# Nanobody variants against a putative 4-hydroxy-4-methyl-2-oxoglutarate aldolase

Target aldolase: MALWNSDEELFRIARAELFTAVVGDVMDKLGLMHQFLPPQIKPLNPDMVVIGRAMPVLEADVFGERIEGSANSLMSKPFGLMFEALDDLKPNEVYVCTGASPKYALWGELMSTRAIKLGAAGAVLDGYSRDTRGILALGFPTFSWGTYAQDQGPRGKVVDYRVPLQIGEARIEPGDILFGDLDGVCVVPRHAEEEVFSRALEKARGEKLVKQAIENGMSTVEAFRQFGIM

Starting nanobody (VHH): QVQLVESGGALVQPGGSLRLSCAASGRISDIYNMRWYRQAPGKEREWVAYIRASDGEILYEDSVKGRFTISRDDARNTVYLQMNSLKPEDTAVYYCAADLKVNGRYGPYWGQGTQVTVSS

The two are predicted to dock like this:
């Protein structure tokens, strides 16, 4: 029996019942050993949770807003493809960006405002974000290395989007599920999502039952006998 | 268990009016914004209107500006969409969404939609 019938239903269940640690443990058991983004990528607010379909964005350092005469016509375009990538976000997608040096912010309040209107689920930056009070007031889930005010306009360009990324050891394909909380961000490959989330839900629900029994006075000996230990 | 439930969708004649409601139910500790979207058959879901909880900022998609009004009842955790001067091109399933804080965690929630049909 399917435990969910849509992305919206799965994501609601994940926010309510799952956390990145239990999903990660299931992926380890399935041989998916390299699914976490670098640990410095953290939510701007401890309460933020992101879950959605990866919309991957590749940025590169380009030190000039308009560079004429290049073989690559994007070099004459401020921000490169950034506006096109942002405008292409679909409901329940996560803008995930890598490729930049740690010299400028990849995300801000205006980008968050647009993403909200498009129904995006959040942003995950392998780099900095800015406009922090504005983003927090909007309530848009945003994960980054932290805050830094320096703008990408004279320093970086989006060179492509909806392409595979590598962030640390994790590979991200378009449409993979990104799941993030205070303990980090993990990547659930599209081909494995049904098994990963089904097993994660079973594990999380079983652990909750054991916890409730112990809170109600059951000894750990009785809990082991009744529920079996994992 | 937190839900957004839309209501008020109906069949109406061109030039008519409808009021949609979206009630957020369950244990909700904060609402950051509430929004309306619509999806016509064969088309992508599009944003219609937005209201921010912290300061009441309101935004509309250009094609509905002047005809639609978003408003909010804080006491009932409900957002409304008053739709006036309805046109056949307003025919769509209308969805509510919100960024909510639930059990110390927050993120976006979606309703299931309500059908609005504008035809004679």
């Amino acid at each position: 029996m399917a435990l969910w019938n849509s992305d919206e239903e799965l994501f609601r269940i994940a926010r309510a019942e799952l956390f990145t640690a239990v999903v990660g443990d299931v992926m380890d058991k399935l041989g998916l050993m390299h699914q976490f983004l670098p640990p410095q990528i953290k939510p701007l607010n401890p309460d933020m949770v992101v879950i959605g379909r990866a919309m991957p964005v590749l940025e590169a350092d380009v030190f000039g807003e308009r560079i004429e005469g290049s073989a690559n016509s994007l070099m004459s375009k401020p921000f490169g493809l950034m506006f096109e990538a942002l405008d292409d976000l679909k409901p329940n997608e996560v803008y995930v960006c890598t490729g930049a040096s740690p010299k400028y912010a990849l995300w801000g309040e205006l980008m968050s405002t647009r993403a909200i209107k498009l129904g995006a689920a959040g942003a995950v930056l392998d780099g900095y974000s800015r406009d922090t009070r504005g983003i927090l007031a909007l309530g848009f889930p945003t994960f980054s290395w932290g805050t830094y005010a320096q703008d990408q306009g004279p320093r970086g360009k989006v060179v492509d989007y909806r392409v595979p990324l590598q962030i640390g050891e994790a590979r991200i394909e378009p449409g993979d599920i990104l799941f993030g909380d205070l303990d980090g961000v993990c990547v659930v490959p599209r081909h494995a999502e049904e098994e990963v989330f089904s097993r994660a839900l079973e594990k999380a629900r079983g652990e909750k039952l054991v916890k409730q029994a112990i809170e109600n006075g059951m000894s750990t000996v009785e809990a082991f006998r009744q529920f079996g230990i994992m | 268990q937190v839900q957004l439930v839309e209501s008020g969708g109906a069949l109406v004649q061109p030039g008519g009016s409808l009021r949609l409601s979206c009630a957020a139910s369950g244990r909700i500790s904060d609402i950051y914004n509430m929004r309306w979207y619509r999806q016509a058959p064969g088309k992508e879901r599009e944003w219609v209107a937005y209201i921010r909880a912290s300061d009441g900022e309101i935004l509309y998609e250009d094609s509905v500006k002047g005809r639609f009004t978003i408003s909010r009842d804080d006491a009932r955790n409900t957002v409304y969409l008053q739709m006036n001067s309805l046109k056949p091109e307003d025919t769509a399933v209308y969805y509510c969404a919100a960024d909510l804080k639930v059990n110390g965690r927050y993120g976006p929630y979606w309703g299931q939609g309500t059908q609005v049909t504008v035809s004679s």

Numbering is sequential along each chain, not by an antibody scheme. All structures and changes in binding were computed, not measured.

The target site combined helical residues, including Arg12, Arg15, Ile116 and Leu138, with loops around Asp47, Lys90 and Gly139. The binder's CDR3 lay against target Arg15 and Asp47 to Val49, its CDR1 met Leu138 and Gly139, and its framework reached Glu8, Lys90 and Lys117. Each mutant was compared with the baseline, the best design up to that point.

## Y109D

The Y109D change was predicted to hurt binding severely. Tyr109 in CDR3 had rested against target Arg12 and Arg15, and the mutant had no reliable pose. Although aspartate complements arginine in charge, it probably could not replace the broad ring lying against those side chains.

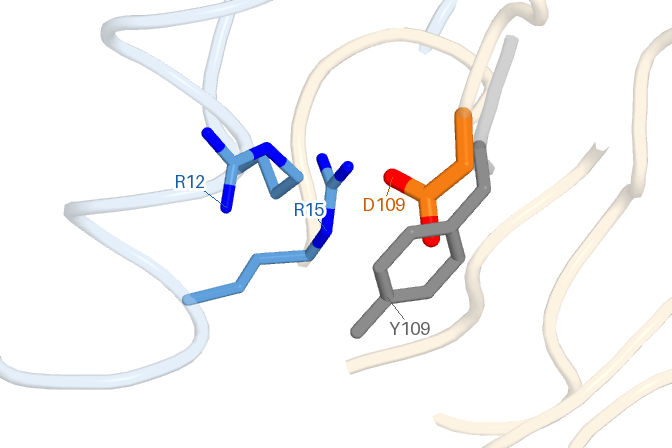
Y109D overlaid on the baseline pose, with the old side chain gray, the new one orange, and target Arg12 and Arg15 blue. The close-ups each come from a single predicted structure, whose polar contacts are dashed; the text counts only contacts that most of the models share.

## Y106I

The Y106I mutant, modelled with the target, appeared a much stronger binder and became the baseline. Tyr106 in CDR3 had touched target Asn45, Asp47, Met48 and Gly139. Isoleucine retained the packing against Asp47 and Gly139, along with the backbone-to-backbone hydrogen bonds to Asp47 and Val49. No added contact explained the gain; a β-branched residue may have favored the extended backbone that this pairing needs.

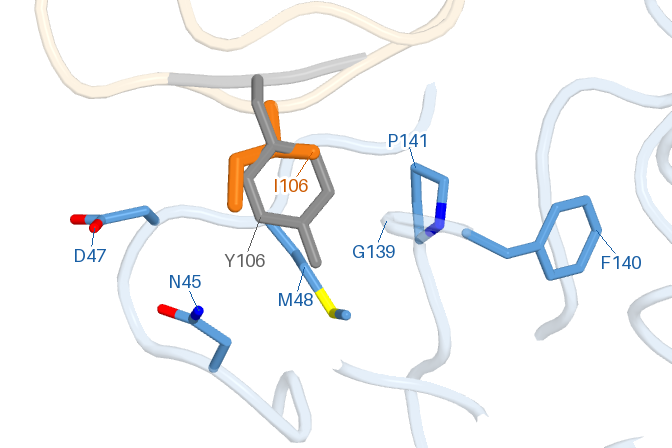
Y106I beside target Asn45, Asp47, Met48 and Gly139.

## R52L

With R52L, predicted affinity fell sharply. Arg52 in CDR2 had only grazed target Leu138, yet the mutant could not be placed with confidence. That slight contact did not explain the loss.

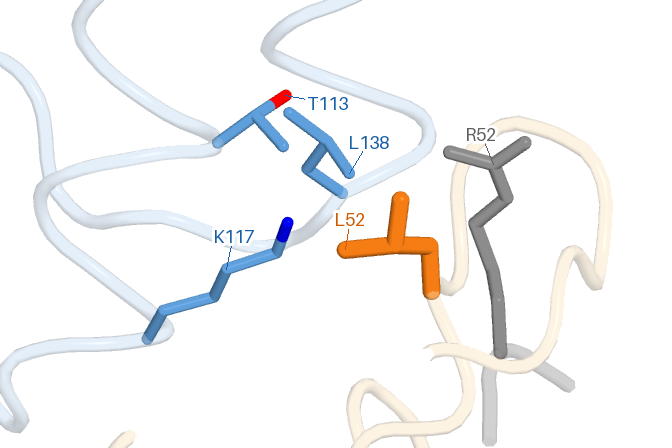
R52L overlaid on the baseline pose near target Thr113, Lys117 and Leu138.

## I106Q

The I106Q change greatly weakened computed binding. Binder Ile106 had paired with the backbone of target Asp47 and Val49, whereas glutamine gave no dependable complex. A flexible, polar side chain may have supported that pairing and the adjacent packing less well.

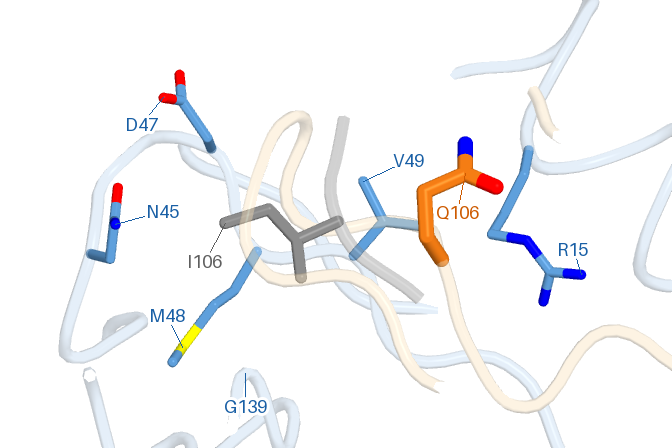
I106Q overlaid on the baseline pose near target Asp47, Val49 and Gly139.

## I106L/G107E

The I106L/G107E mutant looked a far weaker binder in the model and lacked a convincing pose. In CDR3, Ile106 had lain against target Asp47 and Gly139, while Gly107 had brushed Arg15, Val49 and Pro141. Leucine removed the β-branch and glutamate added bulk and charge, so either edit could have been responsible.

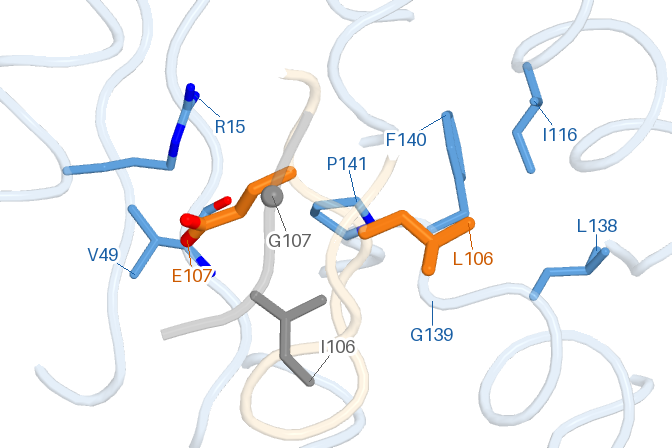
I106L/G107E overlaid on the baseline pose near target Arg15, Val49, Gly139 and Pro141.

## Y32Q/I106Y

With Y32Q/I106Y, expected affinity dropped steeply, and the binder's placement became uncertain. Tyr32 in CDR1 had covered target Leu138 and Gly139. Restoring binder Tyr106 undid the earlier gain, so this pair could not reveal the separate cost of Y32Q.

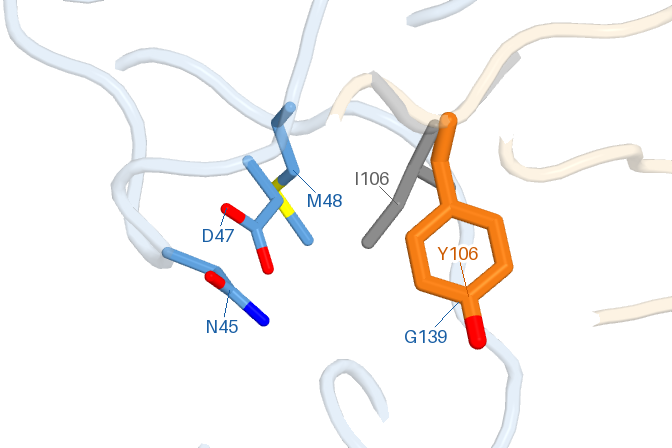
I106Y beside target Asn45, Asp47, Met48 and Gly139.

## L59H/P108V

The L59H/P108V change was about neutral for predicted binding and was not kept. In CDR2, His59 settled against target Lys117, which leucine had scarcely reached. In CDR3, Val108 preserved proline's backbone hydrogen bond to target Arg15 and its packing against Ala121. Both edits seemed tolerated, though opposing effects could have cancelled.

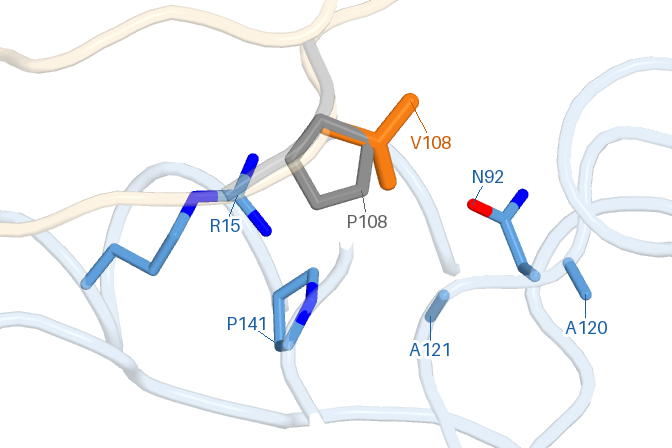
P108V beside target Arg15 and Ala121.

## R52L/I106L

Modelled in complex, R52L/I106L seemed a much poorer binder. No trustworthy pose showed what became of binder Arg52's light contact with target Leu138, or of the backbone pairing at binder position 106. R52L alone had already been very damaging, leaving the effect of Leu106 unresolved.

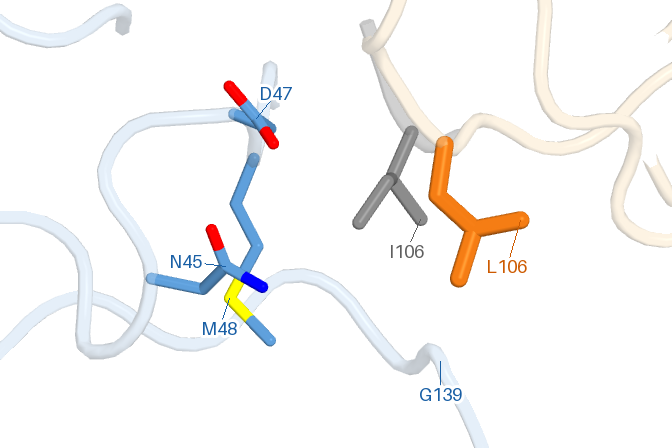
I106L overlaid on the baseline pose near target Asp47, Met48 and Gly139.

## R105N/Y109N

With R105N/Y109N, computed affinity fell a long way, and no reliable complex emerged. Arg105 in CDR3 had formed a salt bridge with target Asp181 and hydrogen bonds to the backbone of Arg15 and Leu18. Asparagine lacks both the charge and the reach. However, binder Tyr109 also lost the ring that had met target Arg12 and Arg15, so neither edit could be singled out.

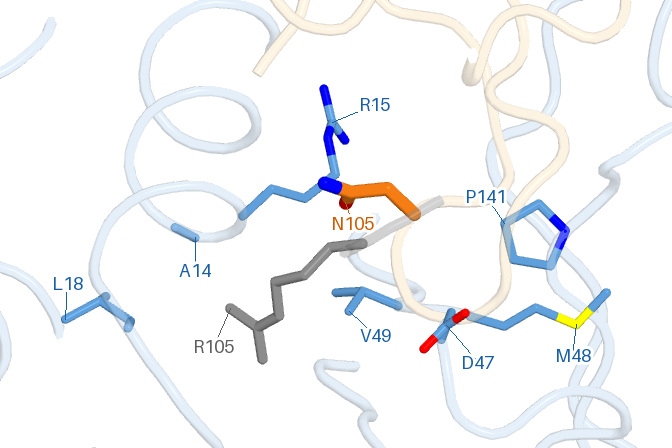
R105N overlaid on the baseline pose near target Arg15, Leu18 and Val49.

## Y32Q

The Y32Q change alone hurt predicted binding badly. Where binder Tyr32 had packed against target Leu138 and Gly139, glutamine only skimmed Ala137 and Leu138. Binder Ile106 also lost its contact with Gly139. A new hydrogen bond from binder Tyr37 to the target Gly119 backbone and closer packing of binder Arg52 against Leu138 did not compensate. The ring probably helped seat the binder on this patch.

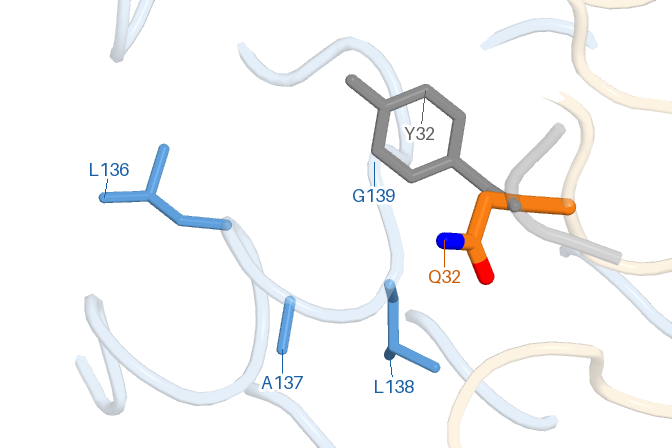
Y32Q beside target Ala137, Leu138 and Gly139.

## D30K/D99Q

The modelled D30K/D99Q mutant appeared a stronger binder, and both edits joined Y106I in the baseline. Asp99 in CDR3 had made only glancing contact with target Ile116, Leu138 and Gly139. Glutamine, which is longer and can donate hydrogen bonds, formed one with the Gly139 backbone. Position 30 in CDR1 had no persistent target contact before or after. The new bond was a plausible cause, but the edits were not separated, and both made the binder's charge more positive.

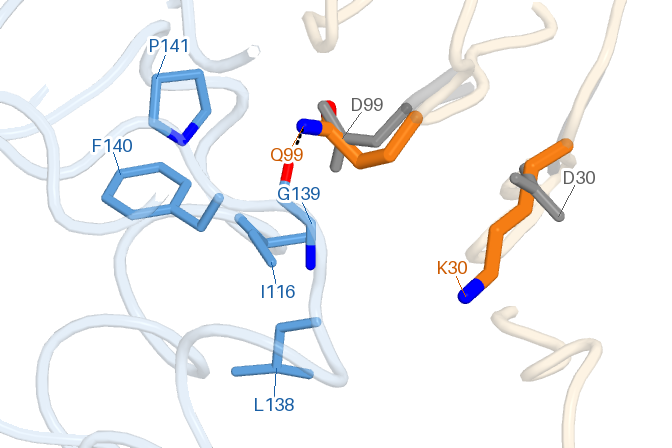
D30K/D99Q with target Ile116, Leu138 and Gly139.

## R35Y

With R35Y, predicted affinity fell. Tyrosine at this CDR1 position packed against target Ile116 as arginine had, but binder Gln99 lost its hydrogen bond to target Gly139. The rigid ring may have displaced the glutamine, spoiling a nearby contact while keeping its own.

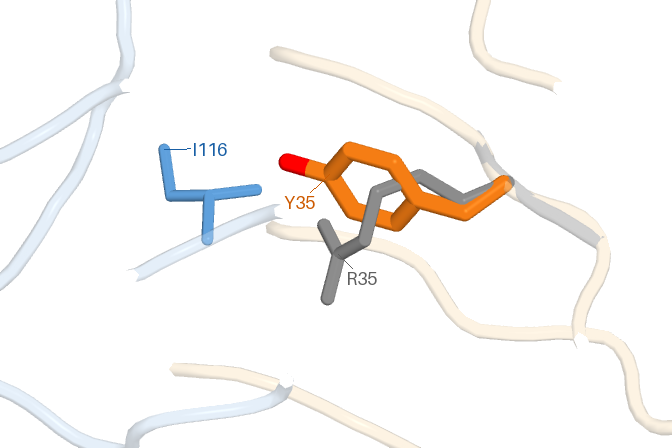
R35Y beside target Ile116.

## P108S

The P108S change left computed binding about the same, and proline was retained. Binder Ser108 kept the backbone hydrogen bond to target Arg15 and exchanged packing against Ala121 for a hydrogen bond to its backbone. Binder Ile106 also gained contact with target Met48. The new polar bond may only have repaid the cost of taking a hydroxyl out of water.

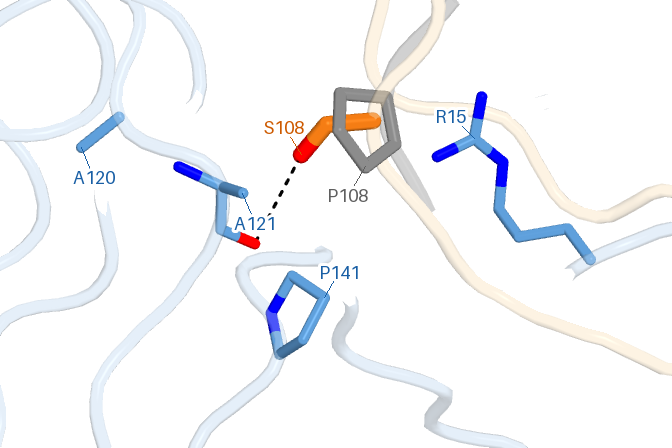
P108S beside target Arg15 and Ala121.

## G104R/R105N

The G104R/R105N mutant was modelled as a far weaker binder, without a well-defined pose. In CDR3, Gly104 had just reached target Asp47, while Arg105 had engaged Arg15, Leu18, Phe19, Val49 and Asp181. Losing that network was a likely cause, though a bulky residue in place of glycine could also have distorted the loop.

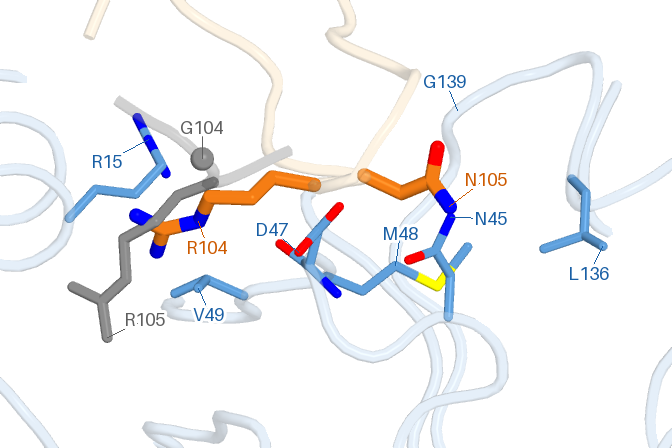
G104R/R105N overlaid on the baseline pose near target Arg15, Leu18, Asp47 and Val49.

## N33S

With N33S, expected affinity declined sharply. Asn33 in CDR1 had hydrogen-bonded to the backbone of target Leu138, whereas serine held no lasting target contact. It was probably too short to span the gap.

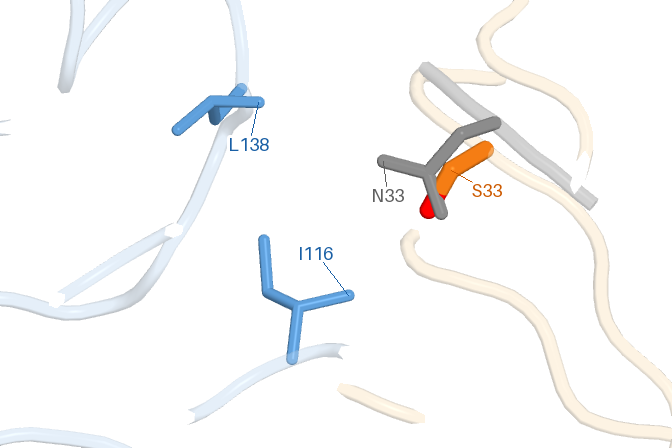
N33S beside target Ile116 and Leu138.

## D30K/D99Q/Y106I

The best design overall carried D30K/D99Q/Y106I. It had a confidently modelled interface and was predicted to bind far better than the start.

Its sequence: QVQLVESGGALVQPGGSLRLSCAASGRISKIYNMRWYRQAPGKEREWVAYIRASDGEILYEDSVKGRFTISRDDARNTVYLQMNSLKPEDTAVYYCAAQLKVNGRIGPYWGQGTQVTVSS

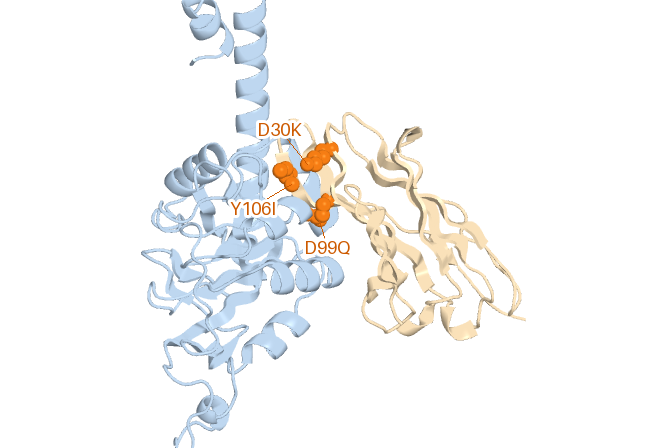
The whole complex, with the target pale blue, the binder pale orange, and the D30K/D99Q/Y106I side chains as orange spheres.

## What the target wants from a binder

The predictions favored hydrogen bonds to the target's exposed backbone, from binder Asn33 to Leu138, Gln99 to Gly139, and position 106 to Asp47 and Val49. Isoleucine suited position 106 better than tyrosine or glutamine, while the gain with Gln99 was seen only alongside Lys30. They also favored aromatic rings at binder positions 32 and 109, and arginine at 35 and 52. The long, positive Arg105 looked important, although it was never edited alone.

Binder Tyr37, Trp47 and Trp110, and the salt bridges from Glu44, Arg45 and Lys101, completed the interface but went untested. Position 108 tolerated serine and, alongside His59, valine, probably because its bond to target Arg15 used the backbone. The models argued against shortening side chains that reach the target backbone, trading packed rings for polar groups, and assuming that a lightly contacting residue such as binder Arg52 is free to change.